# Designing a minibinder for a DUF5615 domain-containing protein

How can a small protein grip a surface that mixes backbone hydrogen-bonding groups, charged side chains and nonpolar patches? Each polar group that gives up water needs a new partner, while nonpolar groups need a close fit. This is the problem posed by a site along a β-strand of a bacterial DUF5615 domain-containing protein.

Target sequence: MKLKLDENLGRRGQRILRAAGHDVCTVAEQSMQQAEDRQMIAQCHAEARCLVTLDLDFANPFRFLPSQYSGIAVLRLPNKPSAADLDRAVETLAAALSGEVIKGHLWIVESGRVRIYQEKATD

Starting binder, 75 residues: NHNYSYLISEELARRYEEMMLDDARKVAERMGAKILSSSFDVRDAPNGLAALTLTVKLSNGIIYWYIHRVPRKKQ

Structure prediction before any mutation:
């Protein structure tokens, strides 16, 4: 699948997802401004790429309606994450991408668990 | 259901379903919504795992899937 990764995921997350057969590119580091968040996800959509991020600002299906994008994957790590915690979350994402469709959905990914959200067709 | 008893015991499946429903109720509460319907399924998954899926429709128009992977029974 075509993915765009937040640079916070590091080179190891990129290598894991490329080894799983995905087309990976990265997002330049962004400031914390909400307008820049909307620019980043709009660029993912324009490129038909699923966003992969650690930023919980993207974990709100009412702020970023999942059906409008090519997928949003937010990795949720424990409070003091190790490198192994990141690896397990990325590996969980890679495994889930082989079995589930992320296009049009929001995924909250933890080690061994995926929560998937989509709004129904709007009123 | 007999379809998944070879993957995970009925007792353990029921405990996971209860845990996952409790989590779904907390999600619904945080979103200010009610659970309209839910369903639970167990499927075979790679690498010696079973995939437990709870599918939930919420009153606010969100469909929510909770997928949890656990070790499966050995044959």
């Amino acid at each position: 699948m075509k993915l765009k990764l937040d640079e916070n995921l590091g080179r190891r997350g990129q290598r894991i997802l490329r080894a799983a057969g995905h087309d990976v590119c990265t997002v330049a580091e962004q400031s914390m401004q909400q307008a820049e968040d909307r620019q980043m996800i709009a660029q993912c959509h324009a490129e038909a790429r699923c966003l992969v991020t650690l930023d919980l600002d993207f974990a709100n299906p009412f702020r970023f309606l999942p059906s409008q994008y090519s997928g949003i994957a937010v990795l949720r790590l424990p409070n003091k994450p190790s490198a192994a915690d990141l690896d397990r979350a990325v590996e969980t994402l890679a495994a889930a991408l082989s079995g589930e469709v992320i296009k049009g959905h929001l995924w909250i990914v933890e080690s061994g668990r995926v929560r998937i959200y989509q709004e129904k067709a709007t009123d | 259901n007999h379809n998944y008893s070879y993957l995970i015991s009925e007792e353990l499946a029921r405990r996971y379903e209860e845990m996952m429903l409790d989590d779904a109720r907390k999600v619904a509460e945080r979103m200010g919504a009610k659970i309209l319907s839910s369903s639970f399924d167990v499927r075979d998954a790679p690498n010696g795992l079973a995939a437990l899926t709870l599918t939930v429709k919420l009153s606010n128009g969100i469909i929510y899937w909770y997928i949890h992977r656990v070790p499966r029974k050995k044959q």

All structures and outcomes here are computed predictions, not laboratory measurements.

The binder's third strand pairs with the target's backbone between Gly112 and Lys120, with its first helix alongside. Each step alters the working design, the highest-ranking binder so far. Changes always refer to binder residues.

## Step 1: Lys57Asp + Ile62Trp

What follows from reversing a charge on the second strand and enlarging a side chain on the third? The variant ranks far higher. Lys57 sits near the target's like-charged Lys120, whereas Asp57 forms a salt bridge with it. Trp62 keeps isoleucine's contacts with target Pro61, Phe62, Tyr117 and Glu119, and its broad ring also reaches Leu65, Pro66 and Gln118. Charge pairing and fuller packing may both help, but their shares cannot be separated. Both changes enter the working design.

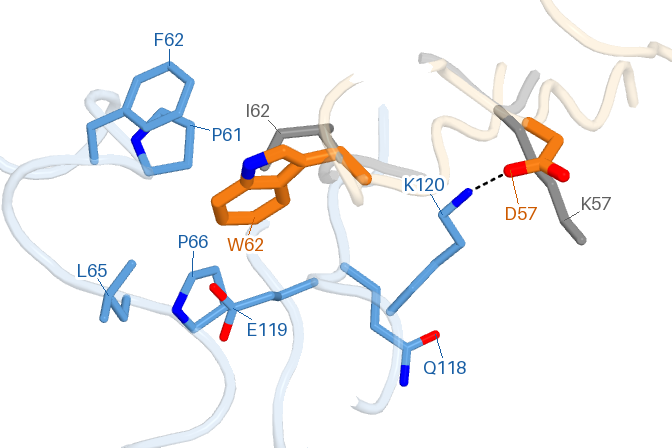
Lys57Asp + Ile62Trp, with old side chains gray, new ones orange, and target residues including Phe62, Leu65, Pro66 and Lys120 blue. Dashes in these pictures mark polar contacts in a single prediction; the text goes by what most predictions agree on, which may be fewer bonds.

## Step 2: Tyr64Met

How does a flexible chain compare with a ring at this third-strand position? Tyr64Met ranks about the same. Methionine lies against target Arg115 and Tyr117 as tyrosine does, suggesting that this packing does not require an aromatic ring. Tyr64 stays.

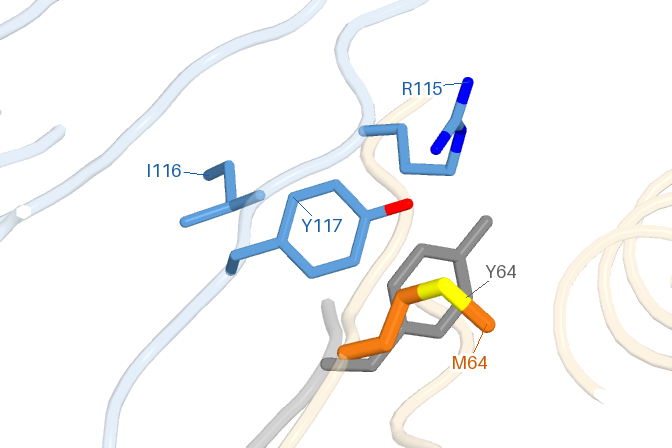
Tyr64Met beside target Arg115, Ile116 and Tyr117.

## Step 3: Leu58Phe

What does a larger hydrophobic residue do on the second strand? Leu58Phe gives a poorer predicted binder. The backbone of Leu58 hydrogen-bonds to target Lys120, which Phe58 only grazes, and binder Met31 loses contact with target Tyr117. The ring may disturb the way the binder's strand and helix sit together. Leucine is retained.

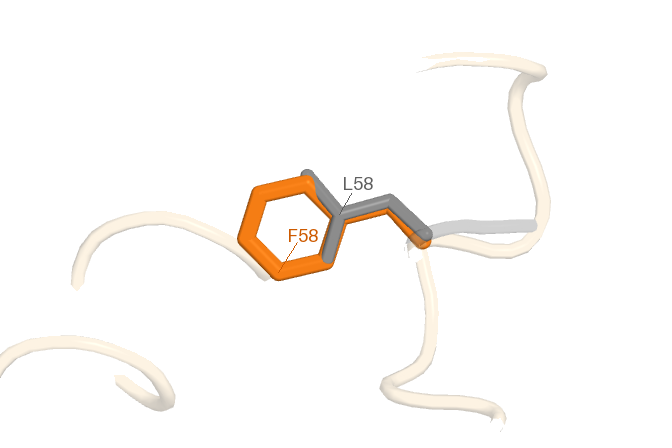
Leu58Phe, with no target residue near enough to be drawn.

## Step 4: Asp23Arg + His68Met

How does the binder fare with arginine in its first helix and methionine in its third strand? It ranks far lower. In the working design, Asp23 forms a salt bridge with target Arg115, and His68 rests on target Arg113 and hydrogen-bonds to the backbone of Gly112. The variant cannot be placed reliably, so its contacts are unknown. Repulsion between arginines and loss of histidine's hydrogen bond are both plausible causes. Neither change is kept.

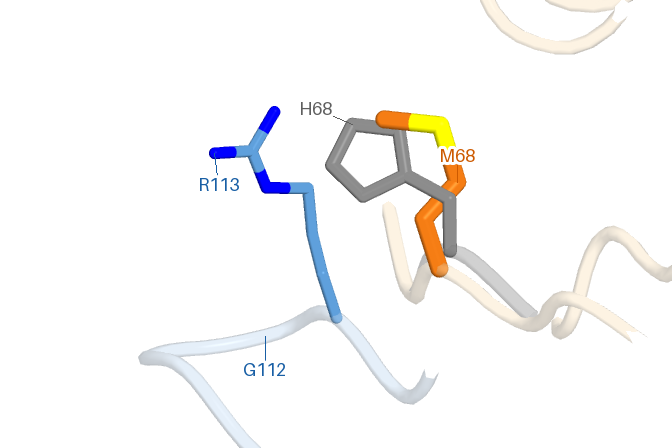
His68Met near target Gly112 and Arg113, with the variant laid onto the earlier design's pose.

## Step 5: Leu58Tyr + Trp65Ile

What if the second strand gains an aromatic residue while the third loses one? The pair ranks lower and is set aside. Tyr58 has no lasting target contact in place of leucine's backbone bond to Lys120. Trp65 touches target His105 and Ile116, whereas Ile65 touches Glu100, Val114 and Ile116, and its backbone partner switches from Ile116 to Val114. The binder sits differently, perhaps because the strand pairing slips, and neither change can be blamed alone.

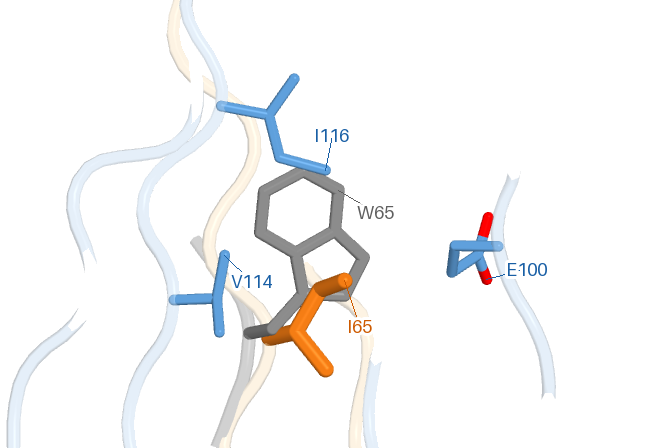
Trp65Ile near target Glu100, Val114 and Ile116, with the old binder laid onto the new pose.

## Step 6: Arg43Ile + Asp57Glu

What comes of removing a first-strand charge and lengthening a second-strand acid? The result is a far poorer predicted binder. Beforehand, Arg43 forms a salt bridge with target Glu100, and Asp57 with target Lys120; afterwards, no dependable binding arrangement emerges. Isoleucine cannot pair with a charge, and glutamate may place its own less favorably, but either explanation is conjecture. Both changes are dropped.

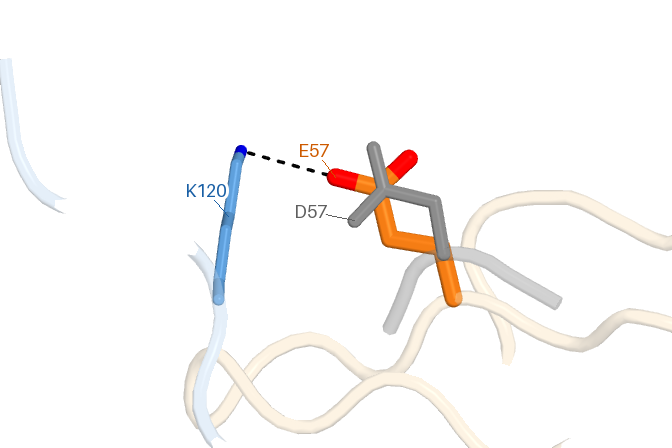
Asp57Glu beside target Lys120.

## Step 7: Gly61Tyr

What happens when the glycine opening the third strand becomes tyrosine? The design ranks lower. Both residues form a backbone hydrogen bond with target Lys120, so the contacts do not explain the decline. Glycine may allow a backbone shape that tyrosine finds awkward, and it stays in the working design.

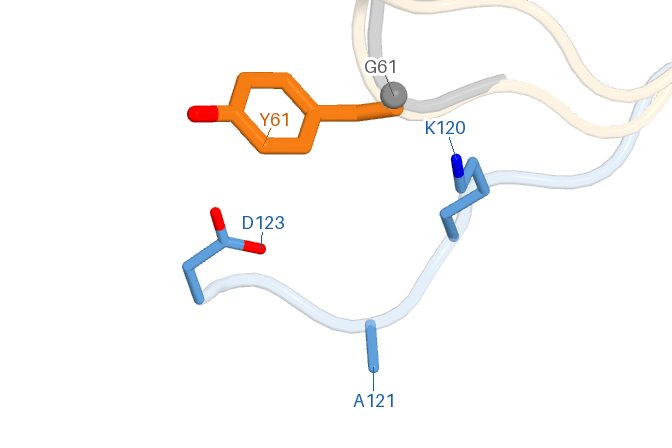
Gly61Tyr with target Lys120, Ala121 and Asp123.

## Step 8: Met31Val

How does a shorter, branched side chain serve in the first helix? Met31Val ranks far lower. Methionine reaches the rings of target Phe62 and Tyr117, while the valine variant has no trustworthy placement on the target. Valine probably falls short of those rings, and it is also less suited to helices. Met31 remains.

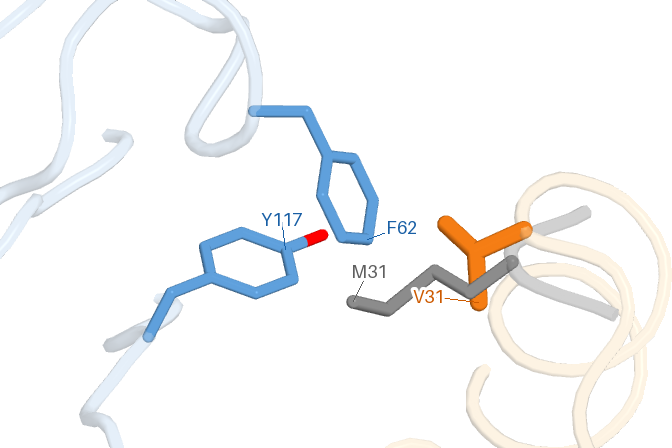
Met31Val near target Phe62 and Tyr117.

## Step 9: Arg69Tyr

What is the effect of trading a charge for a ring late in the third strand? Arg69Tyr makes a far better predicted binder. Tyrosine preserves arginine's backbone hydrogen bond with target Gly112 and adds packing against that glycine and against Thr92 and Ala96 on a target helix. These small residues likely offer a surface that a flat ring covers well. Elsewhere, binder Tyr66 gains a hydrogen bond to target Arg115, while binder His68 loses its bond to Gly112. Tyr69 is carried forward.

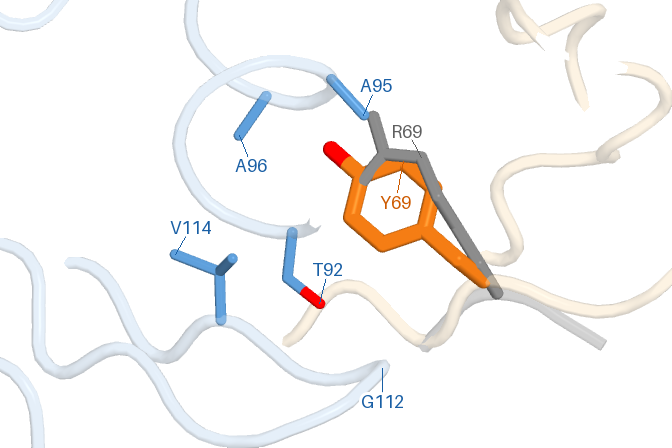
Arg69Tyr among target Thr92, Ala95, Ala96, Gly112 and Val114.

## Step 10: Trp65Lys

How does lysine compare with tryptophan in the middle of the third strand? Trp65Lys ranks higher and joins the working design. Lysine keeps the backbone bond and packing with target Ile116 and adds a salt bridge to target Glu100. The gain could reflect that charge pair, or simply the replacement of a bulky ring by a flexible polar chain.

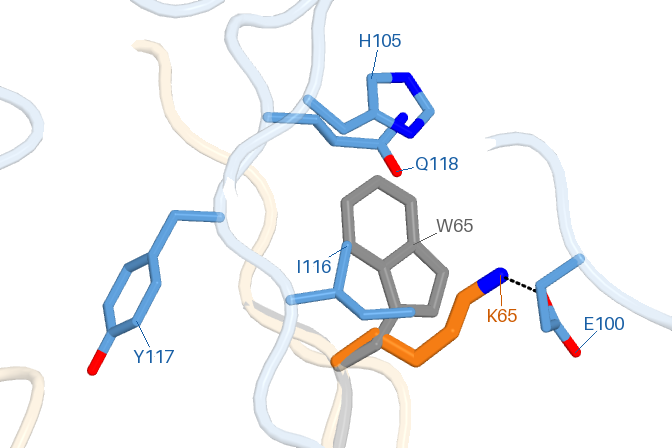
Trp65Lys with target Glu100, His105, Ile116 and Gln118.

## Step 11: Leu36Phe

Does extra bulk at this first-strand position matter? Leu36Phe leaves the ranking essentially unchanged. Leucine and phenylalanine each only brush target Lys120, so the position seems too peripheral to contribute much. The working design keeps Leu36.

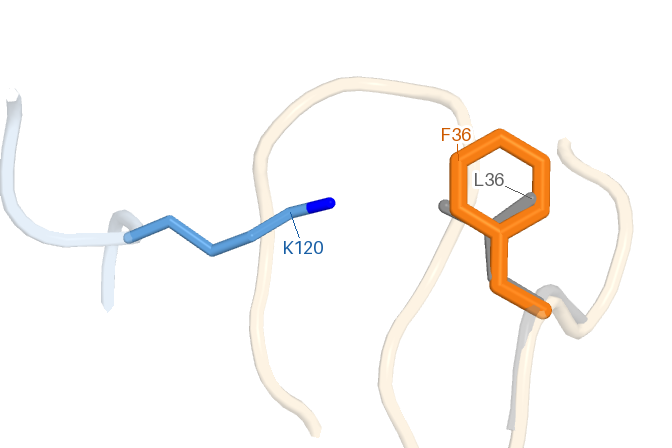
Leu36Phe near target Lys120.

## Step 12: Lys65Glu

What does reversing the charge at position 65 do? Lys65Glu ranks about level with the working design. Glutamate retains the backbone bond and packing with target Ile116 but now faces a like charge in Glu100, and binder Asp57 loses its salt bridge to target Lys120. The contacts do not explain why this costs so little. The tie argues against the Glu100 bridge as the main source of the gain in step 10, and suggests that a flexible polar chain of either charge suits the position. Lys65 stays.

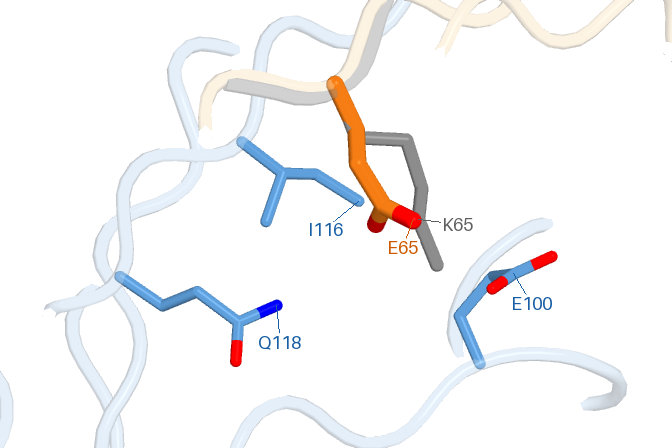
Lys65Glu beside target Glu100, Ile116 and Gln118.

## Step 13: Tyr69Phe

What happens when the ring at position 69 loses its hydroxyl? Tyr69Phe is a comparable predicted binder. Phenylalanine keeps the backbone bond to target Gly112, covers Thr92 and Ala96 as before, and also touches Ala95. The ring therefore appears to be what this patch favors. Tyr69 is retained.

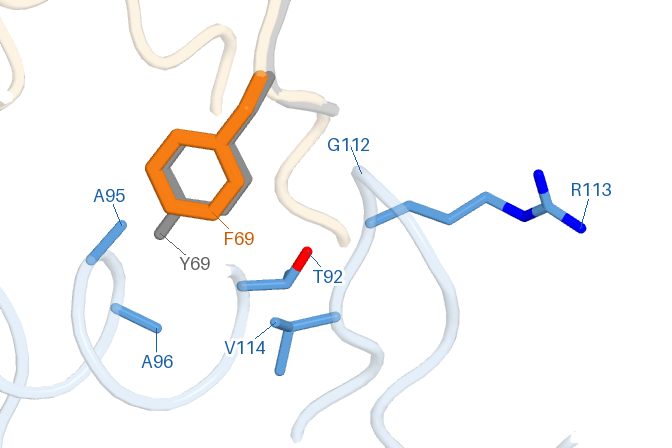
Tyr69Phe with target Thr92, Ala95, Ala96 and Gly112.

## Step 14: Leu58Phe + Tyr66Phe

How do new phenylalanines on the second and third strands fare together? They rank lower, and neither is adopted. Phe66 still lies against target Arg115 but lacks tyrosine's hydrogen bond to it and its contact with Arg113. Phe58 keeps the backbone bond to target Lys120 this time. Binder Ile67 gains packing on target Val114 and Ile116, but the binder's helix loses its contacts with Phe62 and Tyr117. Since Leu58Phe alone ranks lower in step 3, the decline cannot be pinned on the missing hydroxyl.

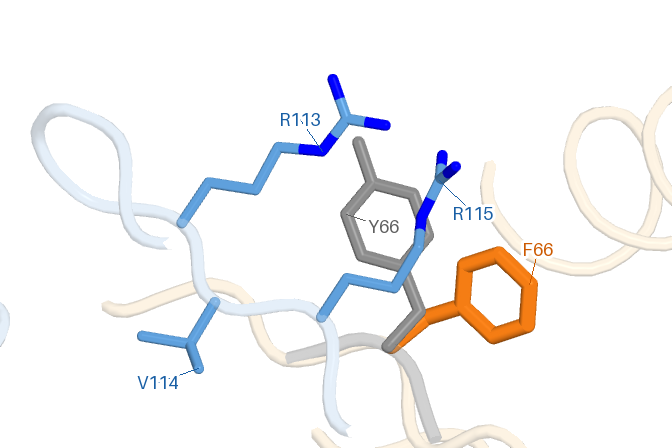
Tyr66Phe beside target Arg113, Val114 and Arg115.

## Step 15: Trp62Arg

What if a long, charged side chain occupies binder position 62? Trp62Arg yields a poorer predicted binder. Arginine forms a salt bridge with target Glu119 but gives up tryptophan's broad packing, including that on Pro61, Phe62, Leu65, Pro66 and Tyr117. Binder Val27 and Met31 lose their target contacts too. A charge pair apparently cannot make up for uncovering this largely nonpolar patch, and Trp62 stays.

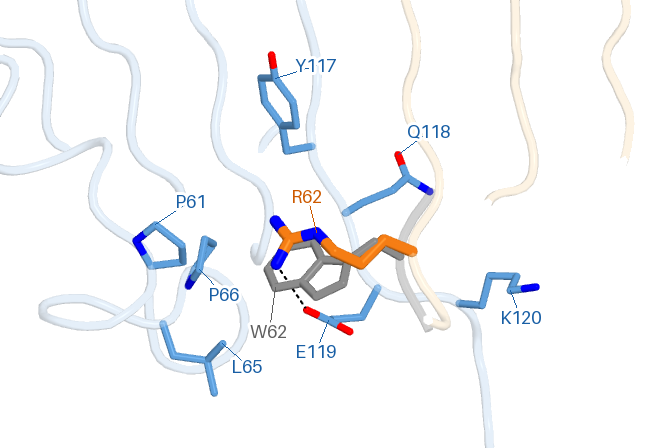
Trp62Arg among target residues including Pro61, Leu65, Pro66, Tyr117 and Glu119.

## Step 16: Asn60Phe

What does a ring do in the loop between the second and third strands? Asn60Phe ranks much the same and is not taken up. Asparagine only skims target Phe62, and phenylalanine finds no consistent contact, so the added nonpolar surface seems to go unused.

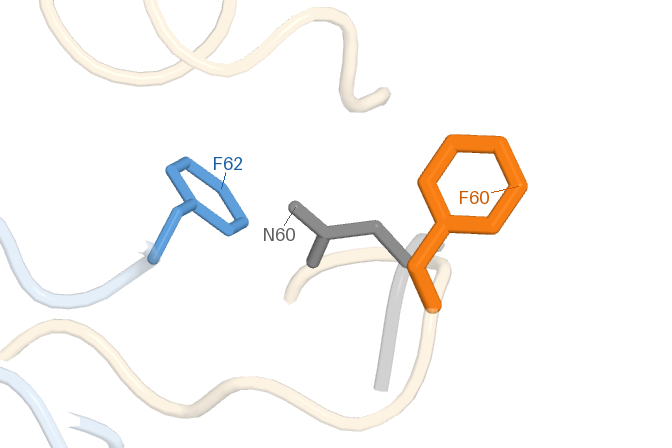
Asn60Phe near target Phe62.

## The final design

The best design overall carries Lys57Asp + Ile62Trp + Trp65Lys + Arg69Tyr. It ranks far higher than the start, and its interface is predicted with confidence.

Final sequence: NHNYSYLISEELARRYEEMMLDDARKVAERMGAKILSSSFDVRDAPNGLAALTLTVDLSNGWIYKYIHYVPRKKQ

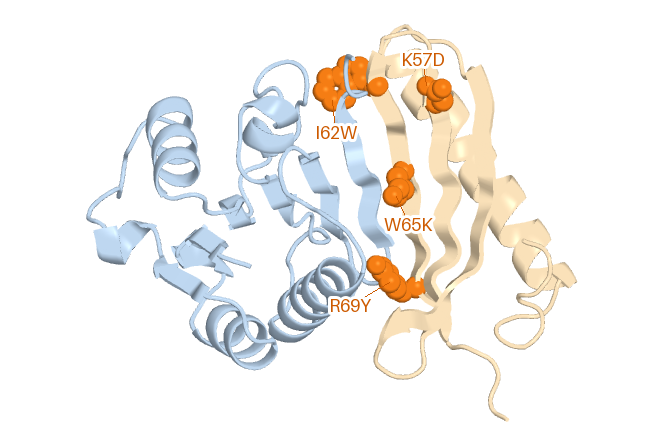
The whole final complex, with the target pale blue, the binder pale orange, and side chains that differ from the start as orange spheres.

## What this target wants from a binder

The predictions favor a strand paired with the target's backbone from Gly112 to Lys120, with an aromatic side chain near each end. Tryptophan at binder position 62 covers the patch around target Pro61, Leu65 and Tyr117, while tyrosine or phenylalanine at 69 covers target Thr92 and Ala96. From the binder's helix, the long, nonpolar Met31 reaches target Phe62 and Tyr117.

The favored design also sets Asp23 and Asp57 against target Arg115 and Lys120, although these positions are varied only alongside others. Binder position 64 accepts tyrosine or methionine, and 65 suits a flexible polar chain of either charge.

The predictions disfavor valine at binder position 31, arginine at 62, tyrosine in place of Gly61, and an aromatic ring at 58. Phenylalanine at the peripheral positions 36 and 60 brings no clear benefit, so bulk is best placed where the target offers a surface to receive it.